A binder for this site on the acyl carrier protein of Actinomycetes has to cover exposed aliphatic side chains while accommodating the serine, glutamine and charged residues that lie among them. Burying the hydrocarbon is favorable, but polar groups that lose their water need new partners.

Target sequence: MAVEVSADQVRDAVKAYLGRFLDDMDGMEDVDLISGGLLDSLVAVQLIDFIQNRFGVTVDDEDLEIANFDSVNRVVAFVERKRGRA

Starting design, a helical minibinder of 93 residues: SESALEIFREGASKFDDPEAREIFVRLIEAFYGNDLDALEEVMAEFRKISIEDRARIFKEALEEVEKIDDSPKARRAARLLRFAGLIFLKQLQ

All structures here are modelled, and every statement about binding is a prediction drawn from the modelled interface rather than a measurement.

At the start, binder residues L27, F31, M43, F46 and F58 surround target L42. On binder helix 5, F83 and I87 cover a neighboring surface that includes target I34, I48 and I66. Salt bridges join binder E40, R47, R76 and R79 to target R20, D40, D49 and D61, respectively. Each step makes one substitution in the incumbent, the best design so far, and is judged against it.

In step 1, the binder is altered by F31->L in helix 2, where the phenylalanine rests against target L42 and V45. Its predicted grip on the target stays about as it was, and the starting design remains the incumbent. The leucine only grazes target V45, while binder A84 settles against target S41. A smaller hydrophobic side chain appears adequate in this setting.

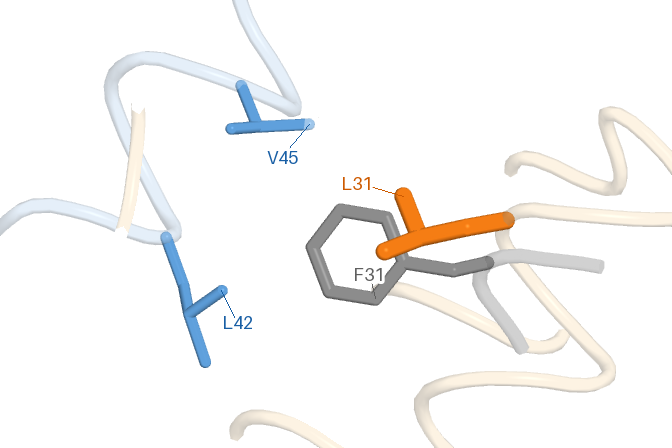
Binder substitution F31->L near target L42 and V45, with the old side chain in gray, the new one in orange and target residues in blue. Only one of the repeated predictions is pictured each time, with dashes for its possible hydrogen bonds; the discussion ignores those that don't recur across predictions.

Step 2 adds a hydroxyl to a helix 4 ring that contacts target L42. With this substitution, F58->Y, the binder is expected to bind much as before, and F58 is retained. The tyrosine keeps the contact and forms a hydrogen bond to target S41. Elsewhere, binder L36 trades target D49 for Y17, binder D37 pairs with target R20, and binder E40 meets target F21. The new hydrogen bond may do no more than repay the cost of desolvating the hydroxyl.

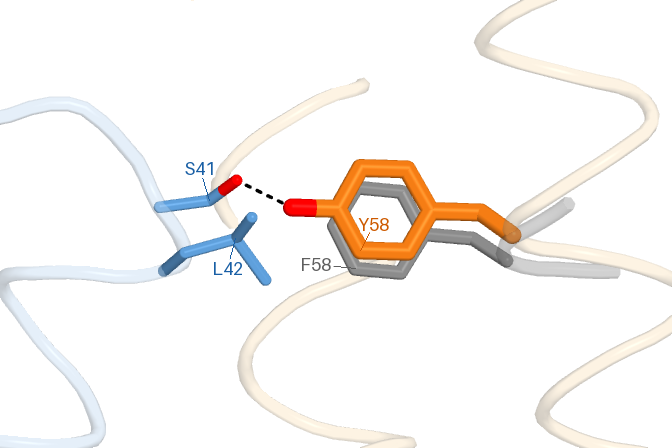
Binder substitution F58->Y near target S41 and L42.

Step 3 makes A84->Y in helix 5, at an alanine that lightly brushes target S41 and V45. The computed consequence for complex formation is a large loss, and the substitution is discarded. No reliable bound arrangement emerges, so new contacts cannot be assigned. The helix probably passes too close to the target to admit an aromatic ring here.

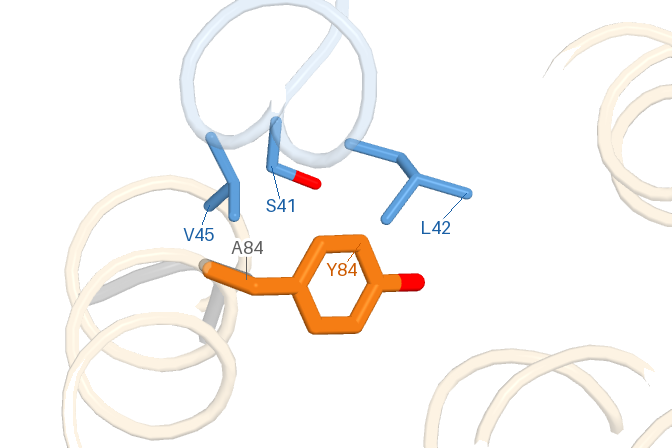
Binder substitution A84->Y with target S41, L42 and V45.

Step 4, I87->V, shortens a helix 5 side chain lying against target I34, S41 and I66. The predicted verdict is essentially unchanged binding, so the incumbent stands. Valine keeps these partners and adds target A44, which binder F83 now also reaches, while binder F31 loses contact with target L42. Either beta-branched residue seems able to cover this patch.

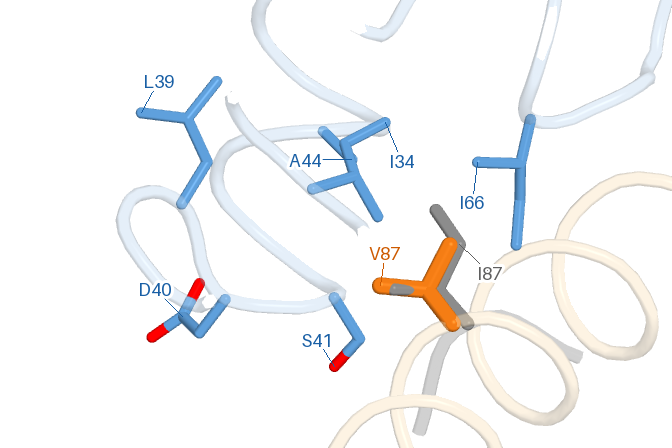
Binder substitution I87->V among target residues including I34, S41, A44 and I66.

Step 5 replaces a helix 3 methionine that spans target F21, L42, V43 and Q46. For M43->L, modelled binding is steady, and the substitution is not adopted. The leucine retains only target L42, and binder A84 moves against target S41. The methionine's wider contacts therefore seem to contribute little, or to be readily offset.

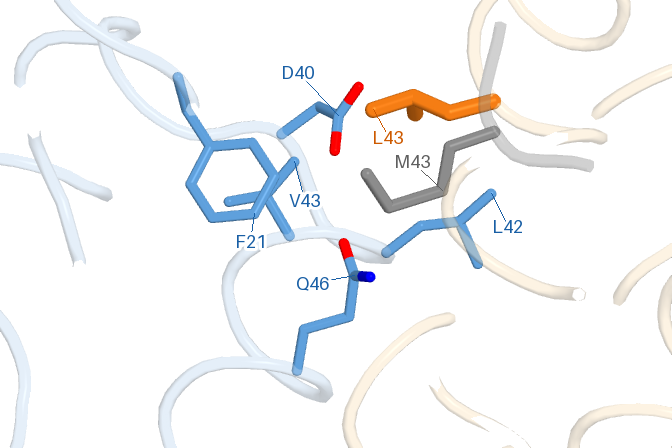
Binder substitution M43->L with target F21, D40, L42, V43 and Q46.

In step 6, the binder is altered by L36->Q in helix 3, where the leucine lies against target D49. Its predicted grip is thereby tightened, and this variant becomes the incumbent. The glutamine still contacts target D49 and makes a backbone hydrogen bond to target Q46, while binder A84 closes on target S41. An amide is plausibly a better neighbor for a carboxylate than a hydrocarbon, which displaces water without offering a polar partner.

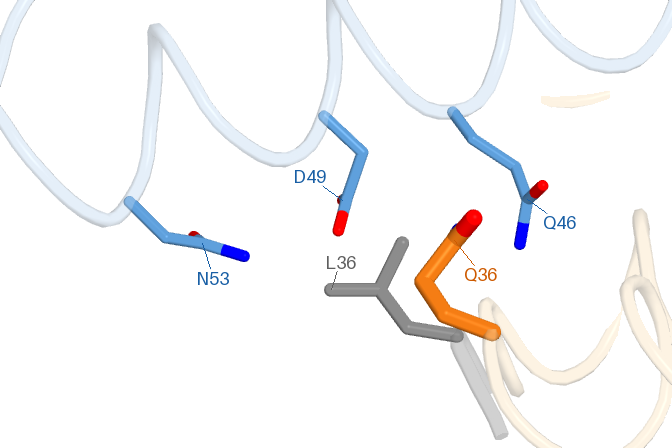
Binder substitution L36->Q near target Q46, D49 and N53.

Step 7 concerns a helix 5 glutamine that hydrogen-bonds to the backbone of target I34 and L39. With Q91->R, the binder is expected to bind less avidly, and Q91 stays. The arginine bonds to the backbone of target G37 and L39 and leans on that glycine, but the bond to target I34 is gone. The shorter, neutral amide likely matches the spacing of these backbone groups better than a long cationic side chain does.

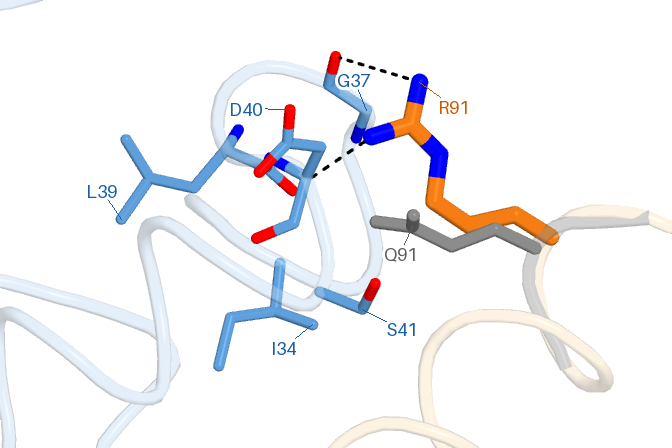
Binder substitution Q91->R with target I34, G37, L39, D40 and S41.

Step 8 introduces L80->E in helix 5, at a leucine in contact with target V45. Predicted complex formation suffers a large loss, and the leucine is kept. The variant has no dependable placement on the target. A likely cause is that a carboxylate beside a valine would shed water with no compensating charge or hydrogen bond donor.

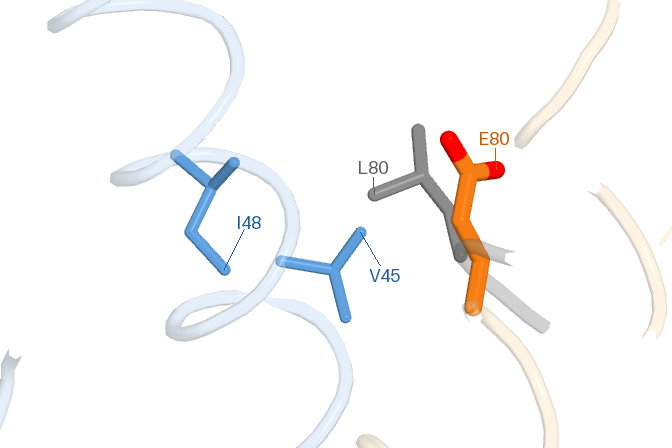
Binder substitution L80->E with target V45 and I48.

Step 9 makes A84->L at the helix 5 alanine, which in the incumbent sits against target S41. The computed verdict is greatly reduced binding, and the substitution is rejected. As with tyrosine, the complex cannot be modelled with confidence. That aliphatic and aromatic replacements fare alike suggests that size is the constraint at this position.

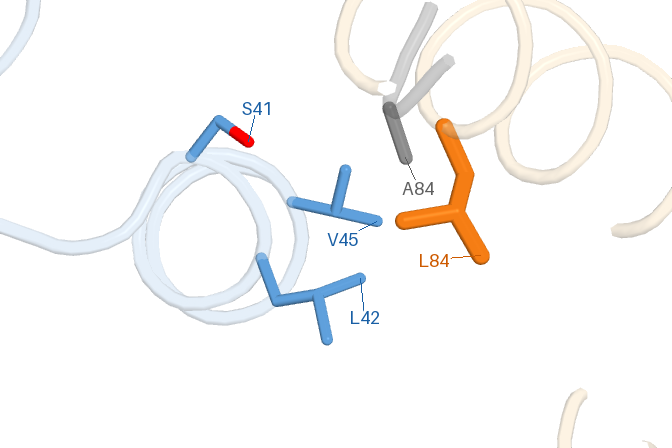
Binder substitution A84->L with target S41, L42 and V45.

Step 10 returns to the helix 3 methionine, now touching target L42, V43 and Q46. For M43->R, predicted binding is much higher, and the new incumbent carries both Q36 and R43. The arginine lies along target D40, L42 and V43 and forms a salt bridge with that aspartate, which binder R47 gives up. Binder L39 also gains contact with target L42 and V45. Arginine probably suits this boundary because its methylene groups cover hydrocarbon while its tip reaches the carboxylate, a pairing that neither methionine nor leucine can offer.

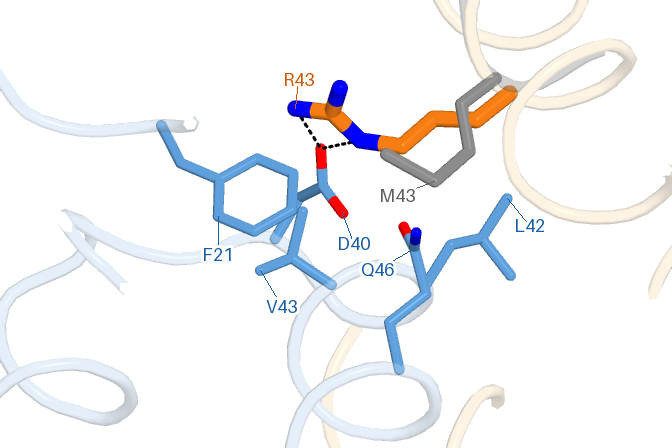
Binder substitution M43->R with target F21, D40, L42, V43 and Q46.

In step 11, the binder is altered by L27->M, at a helix 2 residue touching target L42. Its modelled grip is kept about as it was, and the incumbent is unchanged. Methionine makes the same contact, which suggests that these similarly sized hydrophobic residues are interchangeable here.

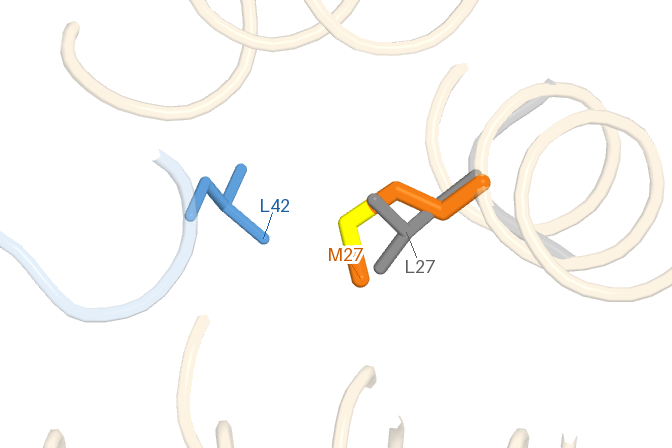
Binder substitution L27->M near target L42.

Step 12 revisits the helix 2 phenylalanine that covers target L42 and V45. With F31->V, the binder is predicted to bind far less avidly, so F31 remains. Valine makes no persistent contact with the target. Binder L39 also loses target L42, and binder R43 no longer lies closely against target D40. Leucine was tolerated, albeit in the starting design, so valine may simply be too short to fill the space and support neighboring side chains.

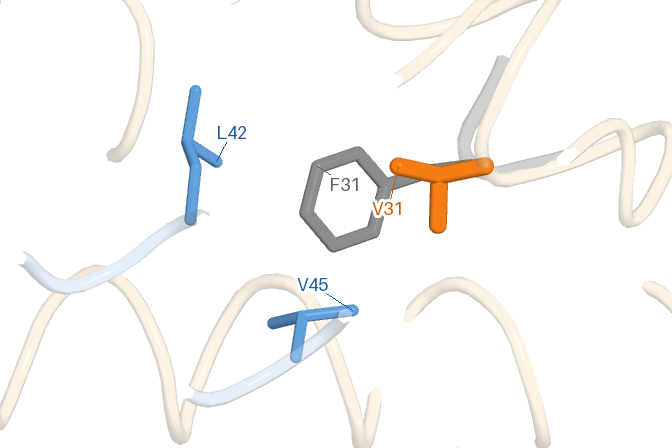
Binder substitution F31->V with target L42 and V45.

Step 13 makes K90->L in helix 5, where the incumbent's lysine only skims target I66. This makes no appreciable difference to computed complex formation and is not carried forward. The leucine rests on target S35, apparently a peripheral contact of little value.

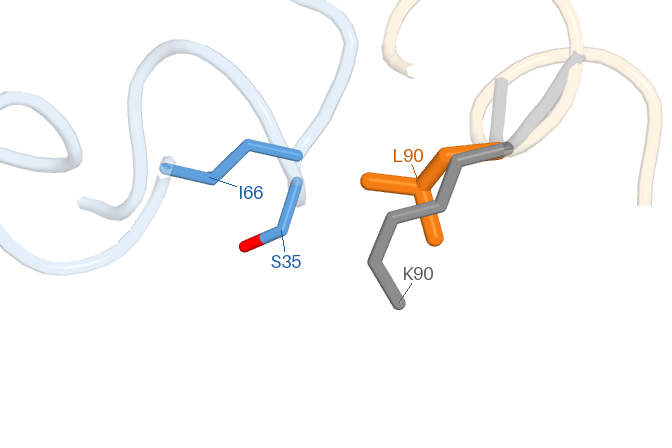
Binder substitution K90->L near target S35 and I66.

Step 14, F88->Q, replaces a helix 5 ring in marginal contact with target S41. The predicted verdict is reduced binding, and F88 is retained. Glutamine touches that serine just as lightly, but binder A84 loses its contact there, binder F58 gains one, and binder L39 parts from target L42. The phenylalanine may act indirectly, by holding the binder's contact residues in position.

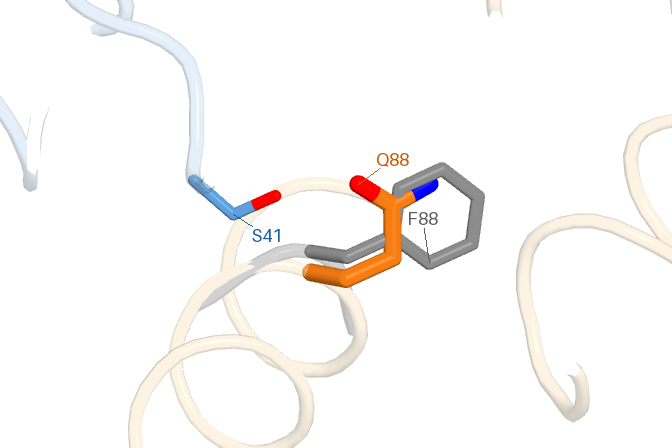
Binder substitution F88->Q near target S41.

Step 15 changes a helix 2 glutamate that has no lasting contact with the target. For E29->I, computed binding is steady, and the incumbent stands. The isoleucine does not engage the target either, which presumably explains why removing the charge matters so little.

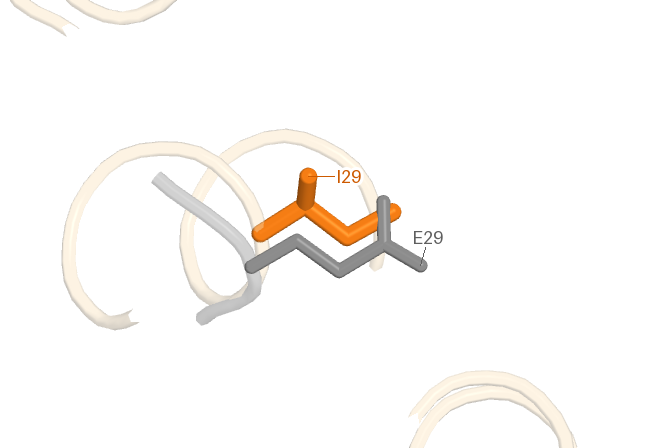
Binder substitution E29->I, with no target residue close enough to be drawn.

In step 16, the binder is altered by K90->M, again at the helix 5 lysine that grazes target I66. Its expected grip is much the same, and the lysine stays. Methionine reaches target I34 and S35. Together with the leucine result, this suggests that extra hydrophobic contact at this edge brings little net benefit.

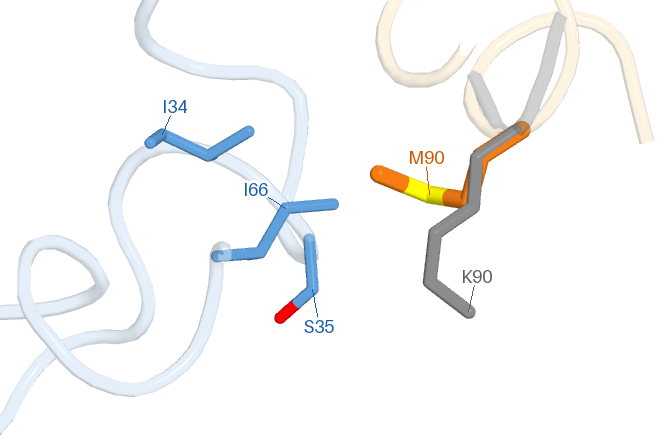
Binder substitution K90->M near target I34, S35 and I66.

Step 17 adds a hydroxyl to the helix 2 ring over target L42 and V45. With F31->Y, the modelled binder binds far less avidly, and the substitution is dropped. Tyrosine keeps the ring's partners, and binder A84 gains a backbone hydrogen bond to target S41. However, binder L39 loses target L42 and V45, and binder R43 loses its close fit against target D40. The hydroxyl probably intrudes on a crowded nonpolar cluster, disturbing the same neighbors that valine did.

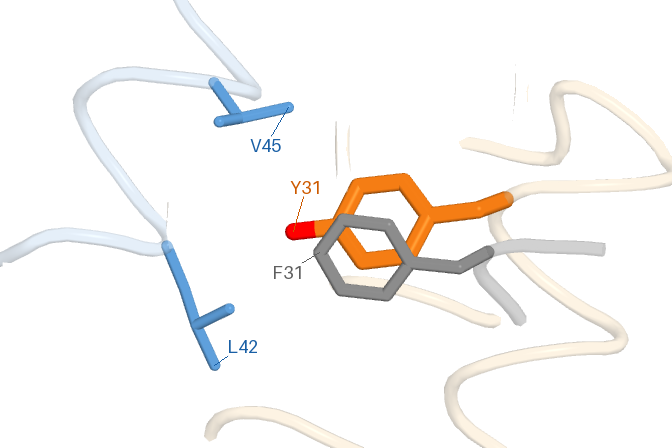
Binder substitution F31->Y with target L42 and V45.

Step 18 makes R47->I in helix 3, at an arginine that now only brushes target D40. Predicted complex formation shows no real difference, and R47 is kept. Isoleucine touches the aspartate equally lightly, and binder A84 eases away from target S41. With binder R43 supplying the salt bridge, the charge at position 47 appears dispensable.

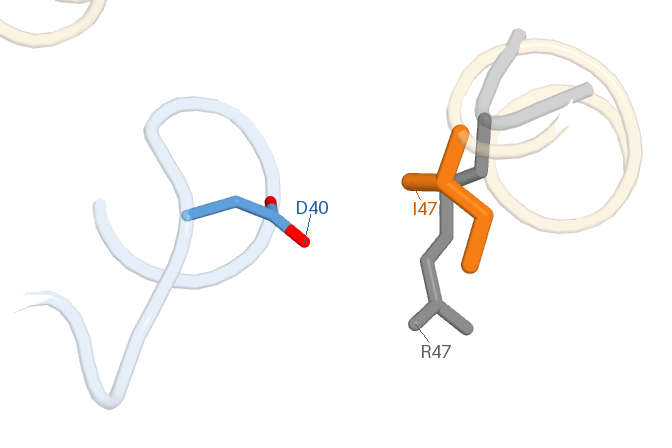
Binder substitution R47->I near target D40.

Step 19, L39->F, enlarges a binder helix 3 residue seated against target L42, V45 and Q46. The computed verdict is sharply reduced binding, and the leucine remains. Phenylalanine keeps target V45 and Q46 but loses target L42. The rigid ring likely cannot fit where the branched leucine does, although the lost contact alone may not explain so large an effect.

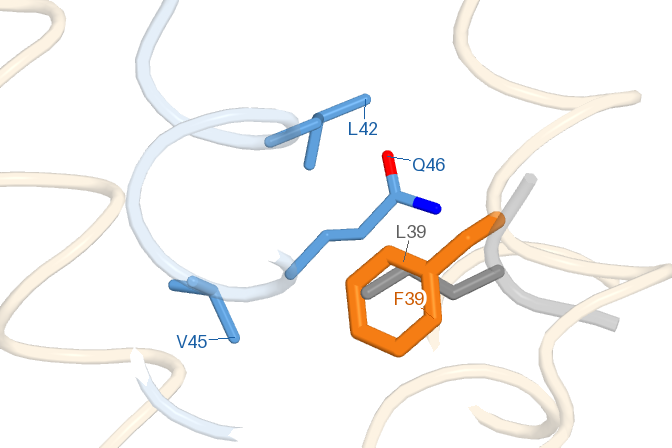
Binder substitution L39->F with target L42, V45 and Q46.

The best design overall is the incumbent from step 10, which carries L36->Q and M43->R. Its interface is modelled with confidence, and it is predicted to bind far better than the starting design. Binder Q36 still lies against target D49, although the backbone hydrogen bond seen in step 6 does not persist in this model.

Final sequence: SESALEIFREGASKFDDPEAREIFVRLIEAFYGNDQDALEEVRAEFRKISIEDRARIFKEALEEVEKIDDSPKARRAARLLRFAGLIFLKQLQ

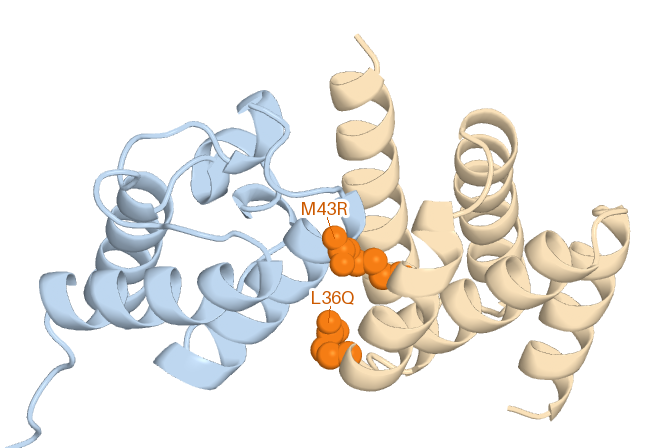
The whole final complex, with the target in pale blue, the binder in pale orange and the side chains that differ from the start as orange spheres.

The predictions favor a closely fitted hydrophobic enclosure for target L42 and the adjacent V45, built from binder L27, F31, L39, F46 and F58. Methionine is tolerated at binder position 27 and tyrosine at 58. Position 31 favors phenylalanine, with leucine acceptable at least in the starting design, and position 39 favors leucine. Along binder helix 5, the favored pattern is a nonpolar L80, a small A84, isoleucine or valine at 87, phenylalanine at 88, and a glutamine at 91 to bond with the target backbone. Binder F83 covers target I48, L64, E65 and I66, although neither it nor binder F46 is tested by substitution.

The predicted gains come where hydrophobic surface meets acidic residues, with binder R43 pairing with target D40 and binder Q36 lying beside target D49. Salt bridges from binder E40 to target R20 and from binder R79 to target D61 complete the modelled rim. The hydrophobic replacements tried at binder positions 29, 47 and 90 bring no predicted benefit. The models argue against bulk at binder position 84, a carboxylate at 80, valine or tyrosine at 31, phenylalanine at 39, glutamine at 88 and arginine at 91.